Student: The target is a GyrI-like domain-containing protein from Actinomadura: MLAVSSLISRTTRLVIVDHGMFGFFDEGGRYPEVKTSDITWFAATNGEVLISAAQELVKPAMQFEHWDGEPDPPDAAAEREATFPFQVTHGTIGLNFIAAGSEPEVFRLPPGQYTVHLAAYHLTEVMQEVEGMYRQYDDYDNPNFTLRRDGLLGKELYIAQFWSRSA

The starting antibody Fv, with its heavy chain (HC) and light chain (LC) each numbered sequentially, is: VH: EVQLVESGGGLVQPGGSLRLSCAASGFGSRFDRTHWVRQAPGKGLEWVAYIIMRIGKTSYADSVKGRFTISADTSKNTAYLQMNSLRAEDTAVYYCARASFRLGEAFEYWGQGTLVTVSS VL: DIQMTQSPSSLSASVGDRVTITCRASQSISDKLAWYQQKPGKAPKLLIYSASKLYSGVPSRFSGSRSGTDFTLTISSLQPEDFATYYCQQTKSYPRTFGQGTKVEIK

Computed backbone of the complex, before any changes:
Amino acid sequence: MLAVSSLISRTTRLVIVDHGMFGFFDEGGRYPEVKTSDITWFAATNGEVLISAAQELVKPAMQFEHWDGEPDPPDAAAEREATFPFQVTHGTIGLNFIAAGSEPEVFRLPPGQYTVHLAAYHLTEVMQEVEGMYRQYDDYDNPNFTLRRDGLLGKELYIAQFWSRSA
Amino acid sequence: EVQLVESGGGLVQPGGSLRLSCAASGFGSRFDRTHWVRQAPGKGLEWVAYIIMRIGKTSYADSVKGRFTISADTSKNTAYLQMNSLRAEDTAVYYCARASFRLGEAFEYWGQGTLVTVSS
Amino acid sequence: DIQMTQSPSSLSASVGDRVTITCRASQSISDKLAWYQQKPGKAPKLLIYSASKLYSGVPSRFSGSRSGTDFTLTISSLQPEDFATYYCQQTKSYPRTFGQGTKVEIK
């Protein structure tokens, strides 16, 4: 007999990609900073995550989820995924846009030790479309360029699922 | 931070050839254009060419079309400028630069430059 | 091709002066204009992008503005380190084109 985990809360934000990256962090926490040399498609410490985005032309979506236990695998296969520990010190997660700034208090969940499952979707499709756009257009003010770019808004999707670690 | 280092400049006779390199290090956008810009002694800046290294898209100034070829080795994060049929008017310091889409395609990073002298 | 006509070609000024440099595009370029500073023997450095946006780390005494196809770089109170040559560049179309430069010299 399997217990079914339930979603407690969810928030989605469009993120700014700067120098190929964005991230999220434990607000007010003390944690080792991510070393740039450790980044593959992402890197994490127990309080900071940096993600190497597929492209910079249009904002990806970052979705945060709080679950009451380990969620079932997603219906669609993620193109990238990883599971890692993460500490939430004061109950809020912020977004890190590198030199473009940050967004505080994006996601709330009880303070504690968590397991995070991070997954990325639609990376190949978005990258192929973006490559096609860079091949076709030199003038990024072109209305057709803008229309195609706007149609990709939030299509590059990252989902971070948090659930409490067993003591 | 992207850092750019040019190399390959030197003295060459008219009609000769040189190959310049622009080695990049650090994180940057996958699709930012890498440019070559030259500056003749005591003169202003002249755009020469660009490449989008990831997809191999290139463009050239009319003054160098057919003589210069820009290419890349993405595994080394390095762009190259092959300069053939060199003329005295090609004498300049050659800079590589990286444009940033998020900064309106402004050239955010510049190398130190490499001098090409074409003696007549 | 888009021509960028920069003026003046040179100017003399004292520390503390307000300095204005103008750049005119031969056709509409929207806000697609950058300003660079270059000191002798050095590569150019980005100051302003998208006509009026200050690049990170650039002192707030630098500002840029646009009126139609006319663009202005202003230094509100000239400092000793600001004696350099300044270039505008359009980022609208290819070939990328630069103004001829403005040399700012000590009076």

Tutor: Every structure and binding outcome here is predicted, and none is measured.

Student: What does LC K32W do?

Tutor: It is computed to be favorable. In CDR-L1, the lysine forms a salt bridge with target D141, whereas tryptophan packs against Y140 and D141. HC F101 also gains contact with target F145 and R149. This loop seems to reward a broad aromatic face more than a charge pair. The mutation is carried forward.

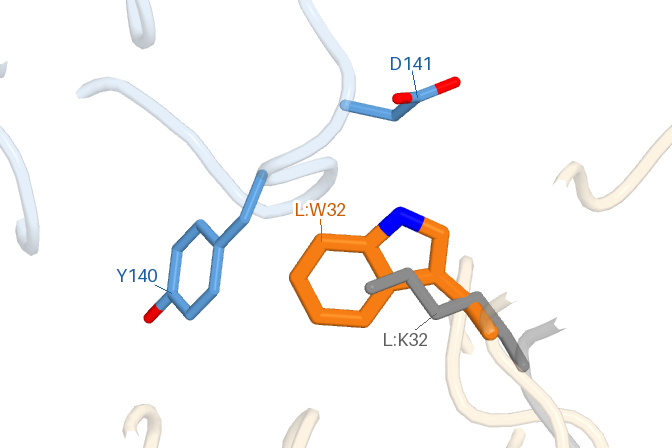
LC K32W beside target Y140 and D141, with the old side chain gray, the new one orange and the target's residues blue. Here and below, any dashes link polar atoms that lie close in one sampled model; the text counts only contacts that most of the models share.

Student: What about HC F27Y?

Tutor: The predicted effect is neutral. This CDR-H1 phenylalanine rests on target G20, M21 and S52. Tyrosine keeps the G20 and M21 contacts and hydrogen-bonds to S52, a gain perhaps offset by taking its hydroxyl out of water. Phenylalanine stays.

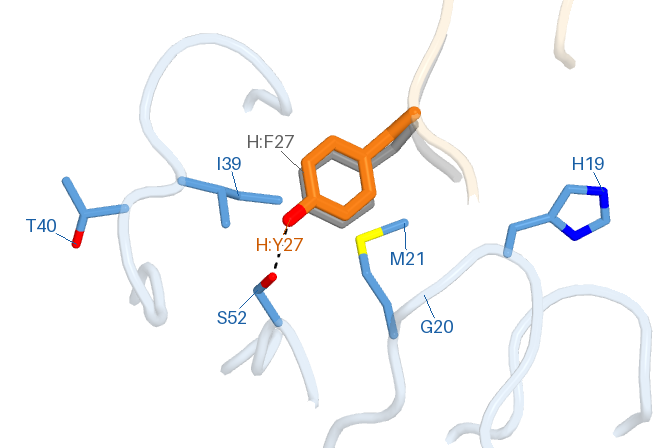
HC F27Y with target H19, G20, M21, I39, T40 and S52.

Student: And LC S93L?

Tutor: It is computed to be strongly unfavorable. The CDR-L3 serine has no lasting target contact, yet the leucine mutant cannot be placed with confidence. The contacts don't explain this, though a larger side chain might disturb the loop.

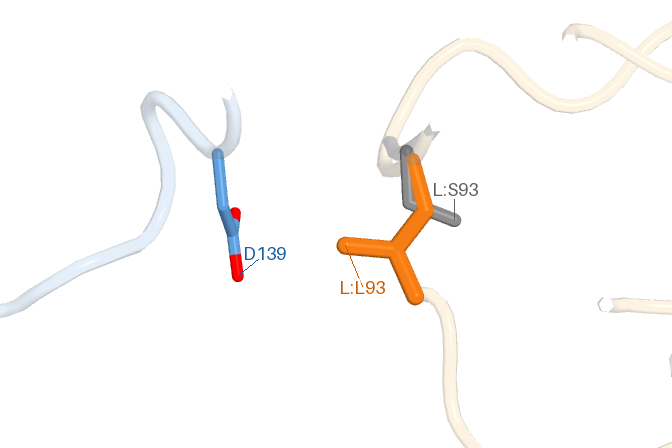
LC S93L overlaid on the earlier pose, near target D139.

Student: How does HC I52R fare?

Tutor: Its predicted effect is large and negative. The CDR-H2 isoleucine packs against Y134 on a target helix, and arginine leaves no reliable pose. A long, charged side chain probably fits this nonpolar contact poorly.

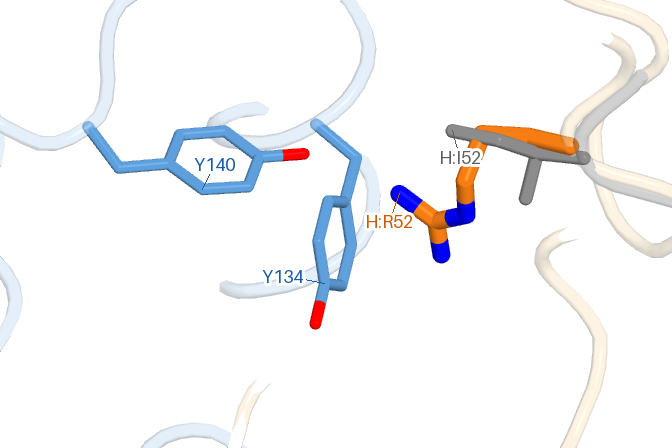
HC I52R overlaid on the earlier pose, with target Y134 and Y140.

Student: What happens with HC F31L?

Tutor: Little changes in predicted binding, so it isn't kept. The CDR-H1 phenylalanine lies against target Q55, M127, V130, E131 and Y134, while leucine has no persistent contact. HC F27 picks up target T36, L50 and I98 in place of S52, which may compensate.

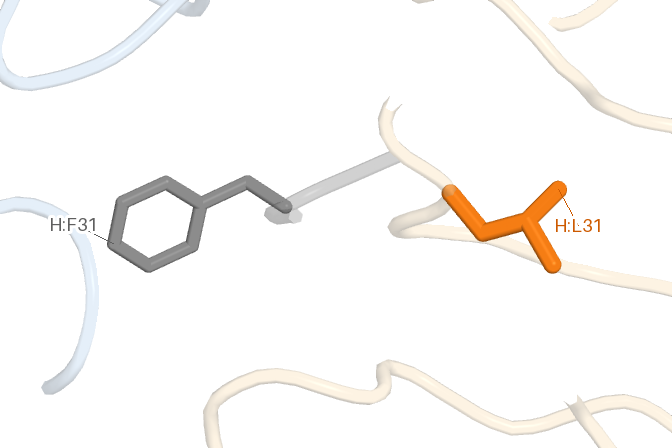
HC F31L with the old binder overlaid on the new pose and no target residue close enough to draw.

Student: And HC G28P?

Tutor: This is computed to be neutral. Glycine only grazes target H19 and G20, and proline grazes H19. CDR-H1 apparently tolerates a stiffer backbone here without profiting, and glycine remains.

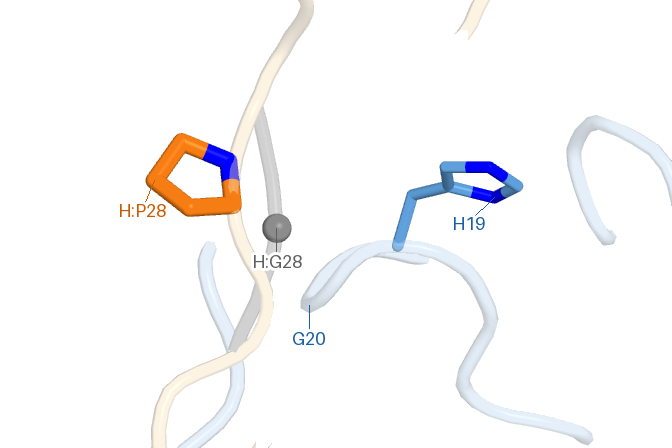
HC G28P near target H19 and G20.

Student: What comes of LC Y94G?

Tutor: Predicted binding is about level with the best design so far, which stands. The CDR-L3 tyrosine packs on target D138, while glycine hydrogen-bonds to it through the backbone. HC K57 loses its salt bridge to D138, but HC R33 bonds to that residue's backbone. These exchanges may cancel out.

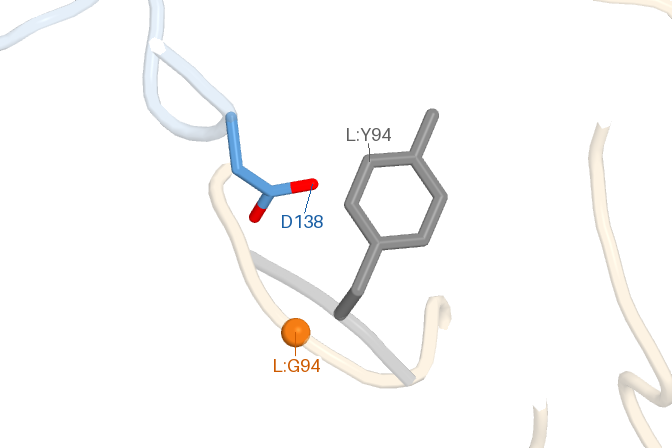
LC Y94G beside target D138.

Student: What about HC I52W?

Tutor: The mutation is computed to be very unfavorable. Tryptophan packs on target Y134 as isoleucine does, but HC F27, S29 and F31 lose their packing on target S52, E56 and V130, respectively. The bulky ring likely unseats CDR-H1, and new HC F31 contacts with target A54 and E56 don't make up for it.

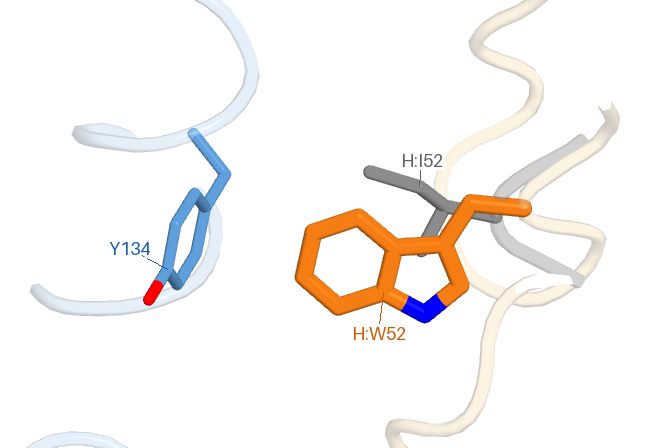
HC I52W beside target Y134.

Student: And HC E108M?

Tutor: No real effect is predicted. The CDR-H3 glutamate only brushes target H19, and methionine makes no consistent contact, so little seems at stake. Glutamate stays.

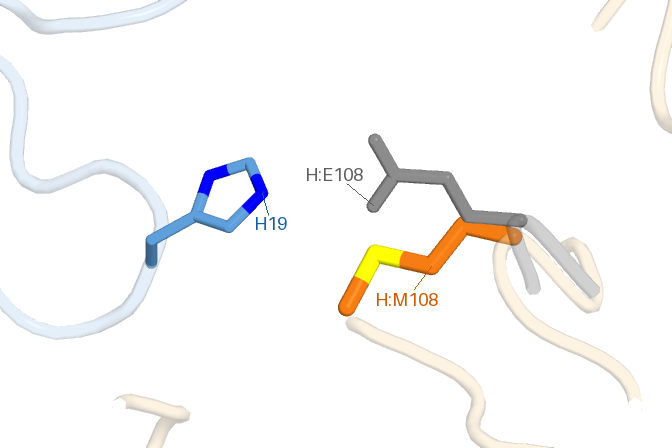
HC E108M near target H19.

Student: How about HC E105S?

Tutor: The predicted effect is negative. This CDR-H3 glutamate packs against target Y140, which serine scarcely reaches, so side-chain length probably matters. LC K92 also loses its salt bridge with target D141, and HC E108 ends up near the like-charged target D18.

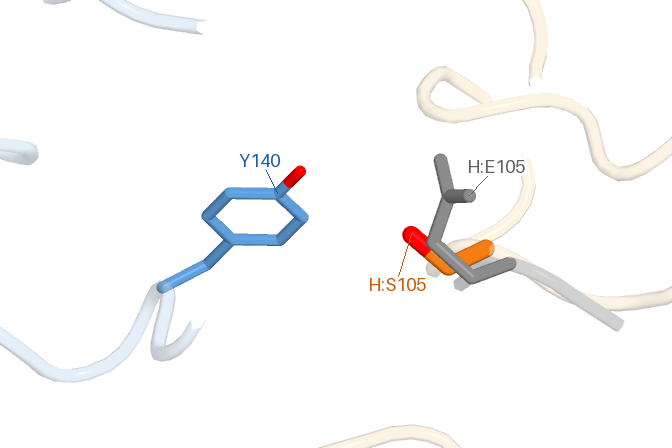
HC E105S beside target Y140.

Student: What does HC K57E do?

Tutor: It is computed to be highly unfavorable. The CDR-H2 lysine packs on target R135, hydrogen-bonds to the backbone of Y134 and R135, and forms a salt bridge with D138. With glutamate, no trustworthy pose emerges. Backbone carbonyls at a helix end and a nearby aspartate suit a positive charge and would likely repel a negative one.

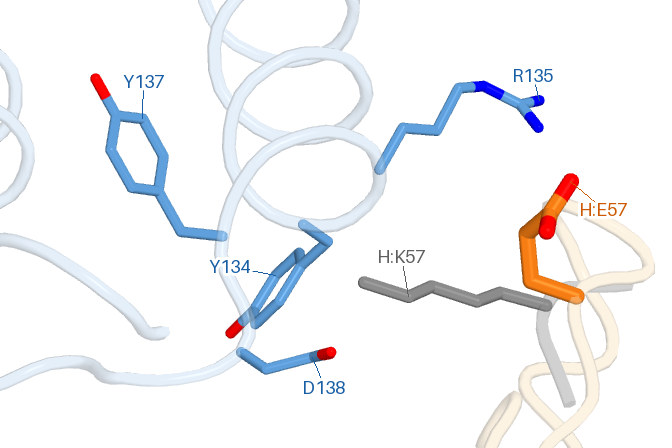
HC K57E overlaid on the earlier pose, with target Y134, R135, Y137 and D138.

Student: And HC I55Y?

Tutor: Here the predicted effect is strongly negative. The CDR-H2 isoleucine sits against target E131, Y134 and R135, with a backbone hydrogen bond to R135. Tyrosine keeps E131 and Y134 but loses R135, reaching instead to V130, which HC F31 no longer touches. The ring may crowd out that neighbor.

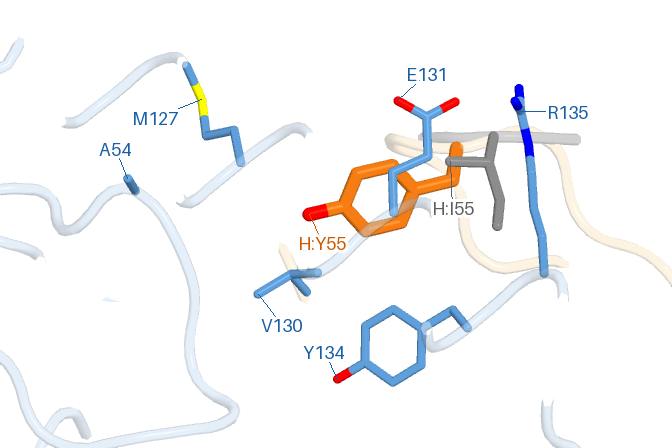
HC I55Y with target A54, M127, V130, E131, Y134 and R135.

Student: What happens with HC F101H?

Tutor: It is computed to be markedly unfavorable. The CDR-H3 phenylalanine nestles among target L57, Y140, F145 and R149, whereas the histidine mutant's placement is uncertain. A smaller, more polar ring probably serves this largely hydrophobic patch badly.

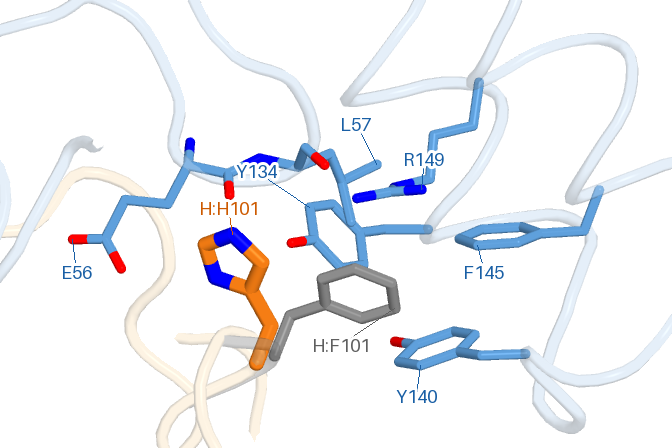
HC F101H overlaid on the earlier pose, with target E56, L57, Y134, Y140, F145 and R149.

Student: What about HC T34I?

Tutor: The predicted effect is positive. Neither residue makes lasting target contact at this CDR-H1 position, but its neighbors change. HC R33 gains a salt bridge with target E56 and a hydrogen bond to Y134, and HC D32 no longer sits by the like-charged E56, although HC R54 loses its salt bridge to target E131. Isoleucine may reposition the loop from within. It joins LC K32W in the best design so far.

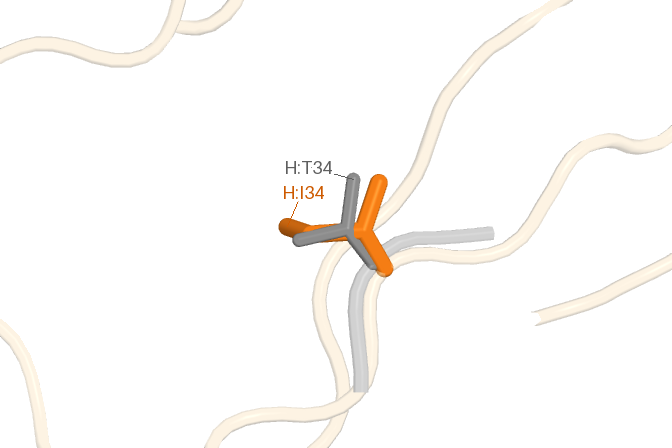
HC T34I, with no target residue close enough to draw.

Student: How does HC I52R fare on this background?

Tutor: Again it is computed to be strongly unfavorable. Arginine trades isoleucine's packing on target Y134 for a salt bridge with E56, but the pose shifts, and HC F27 comes away from target G20, M21 and S52. The charge pair apparently cannot repay the lost fit.

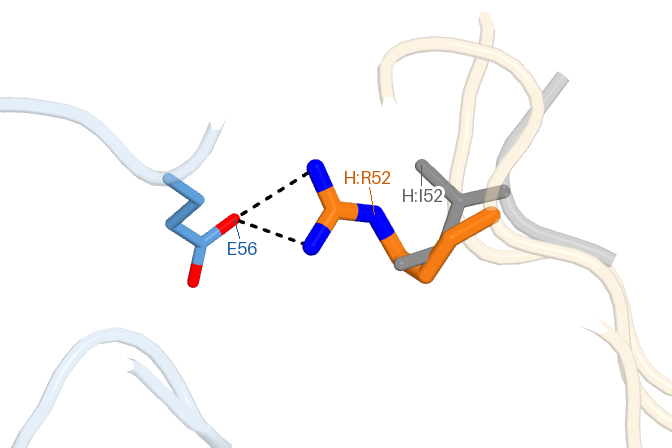
HC I52R beside target E56, with the old binder overlaid on the new pose.

Student: And HC R98N?

Tutor: That is computed to be unfavorable. At the base of CDR-H3, arginine only skims target H19, and asparagine has no regular contact. However, HC F27 loses target G20 and S52, HC R30 loses its hydrogen bond to S52, and HC E108 sits near the like-charged target D18. The arginine may support the surrounding loops.

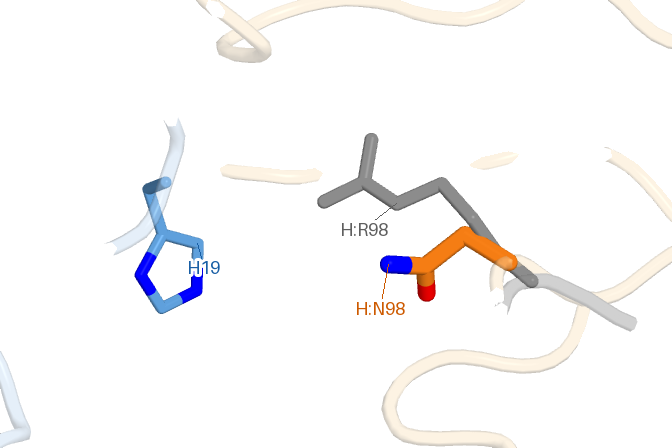
HC R98N near target H19.

Student: What does HC I55P do?

Tutor: Its predicted effect is sharply negative. Isoleucine's packing on target E131, Y134 and R135 gives way to a complex with no dependable pose. Proline restricts the backbone and offers a different shape, so like tyrosine it probably spoils a close fit against the helix.

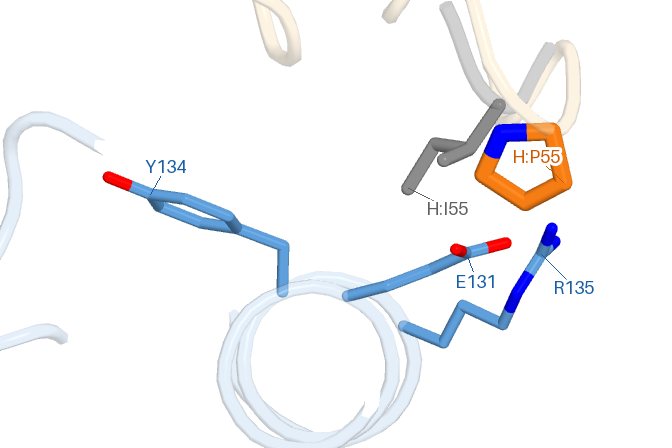
HC I55P overlaid on the earlier pose, with target E131, Y134 and R135.

Student: Which design is best overall?

Tutor: The one with LC K32W/HC T34I, which is computed to be far more favorable than the start and has a confidently modelled interface: VH: EVQLVESGGGLVQPGGSLRLSCAASGFGSRFDRIHWVRQAPGKGLEWVAYIIMRIGKTSYADSVKGRFTISADTSKNTAYLQMNSLRAEDTAVYYCARASFRLGEAFEYWGQGTLVTVSS VL: DIQMTQSPSSLSASVGDRVTITCRASQSISDWLAWYQQKPGKAPKLLIYSASKLYSGVPSRFSGSRSGTDFTLTISSLQPEDFATYYCQQTKSYPRTFGQGTKVEIK

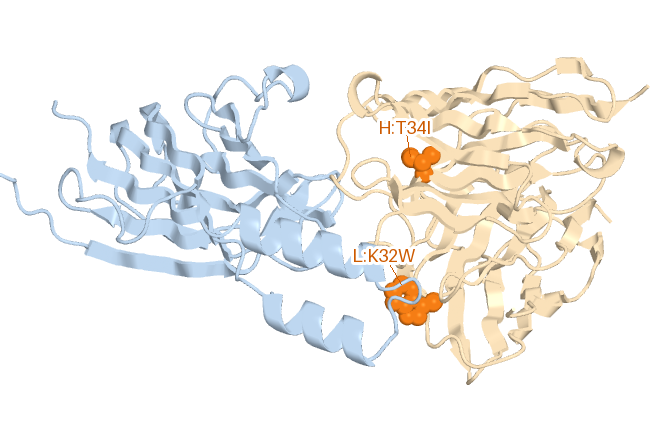
The final complex, with the target pale blue, the binder pale orange and the side chains that differ from the start as orange spheres.

Student: What does this target want from a binder?

Tutor: Along the target's helix around Y134, the predictions favor compact, branched hydrophobic side chains at HC 52 and 55, and a positive charge at HC 57 facing the helix end and target D138. Around target Y140, they favor phenylalanine at HC 101, tryptophan at LC 32 and glutamate's reach at HC 105. Away from direct packing, they prefer isoleucine at HC 34, arginine at HC 98 and serine at LC 93.

HC F27 and F31 also make broad contacts, though each tolerates the substitution tried. HC R33, HC R102 and LC K92 pair with acidic target residues, but no mutant tests them. The predictions argue against bulky side chains at HC 52 or 55, proline at HC 55, an acid at HC 57, a polar ring at HC 101, and salt bridges won at the expense of the overall fit.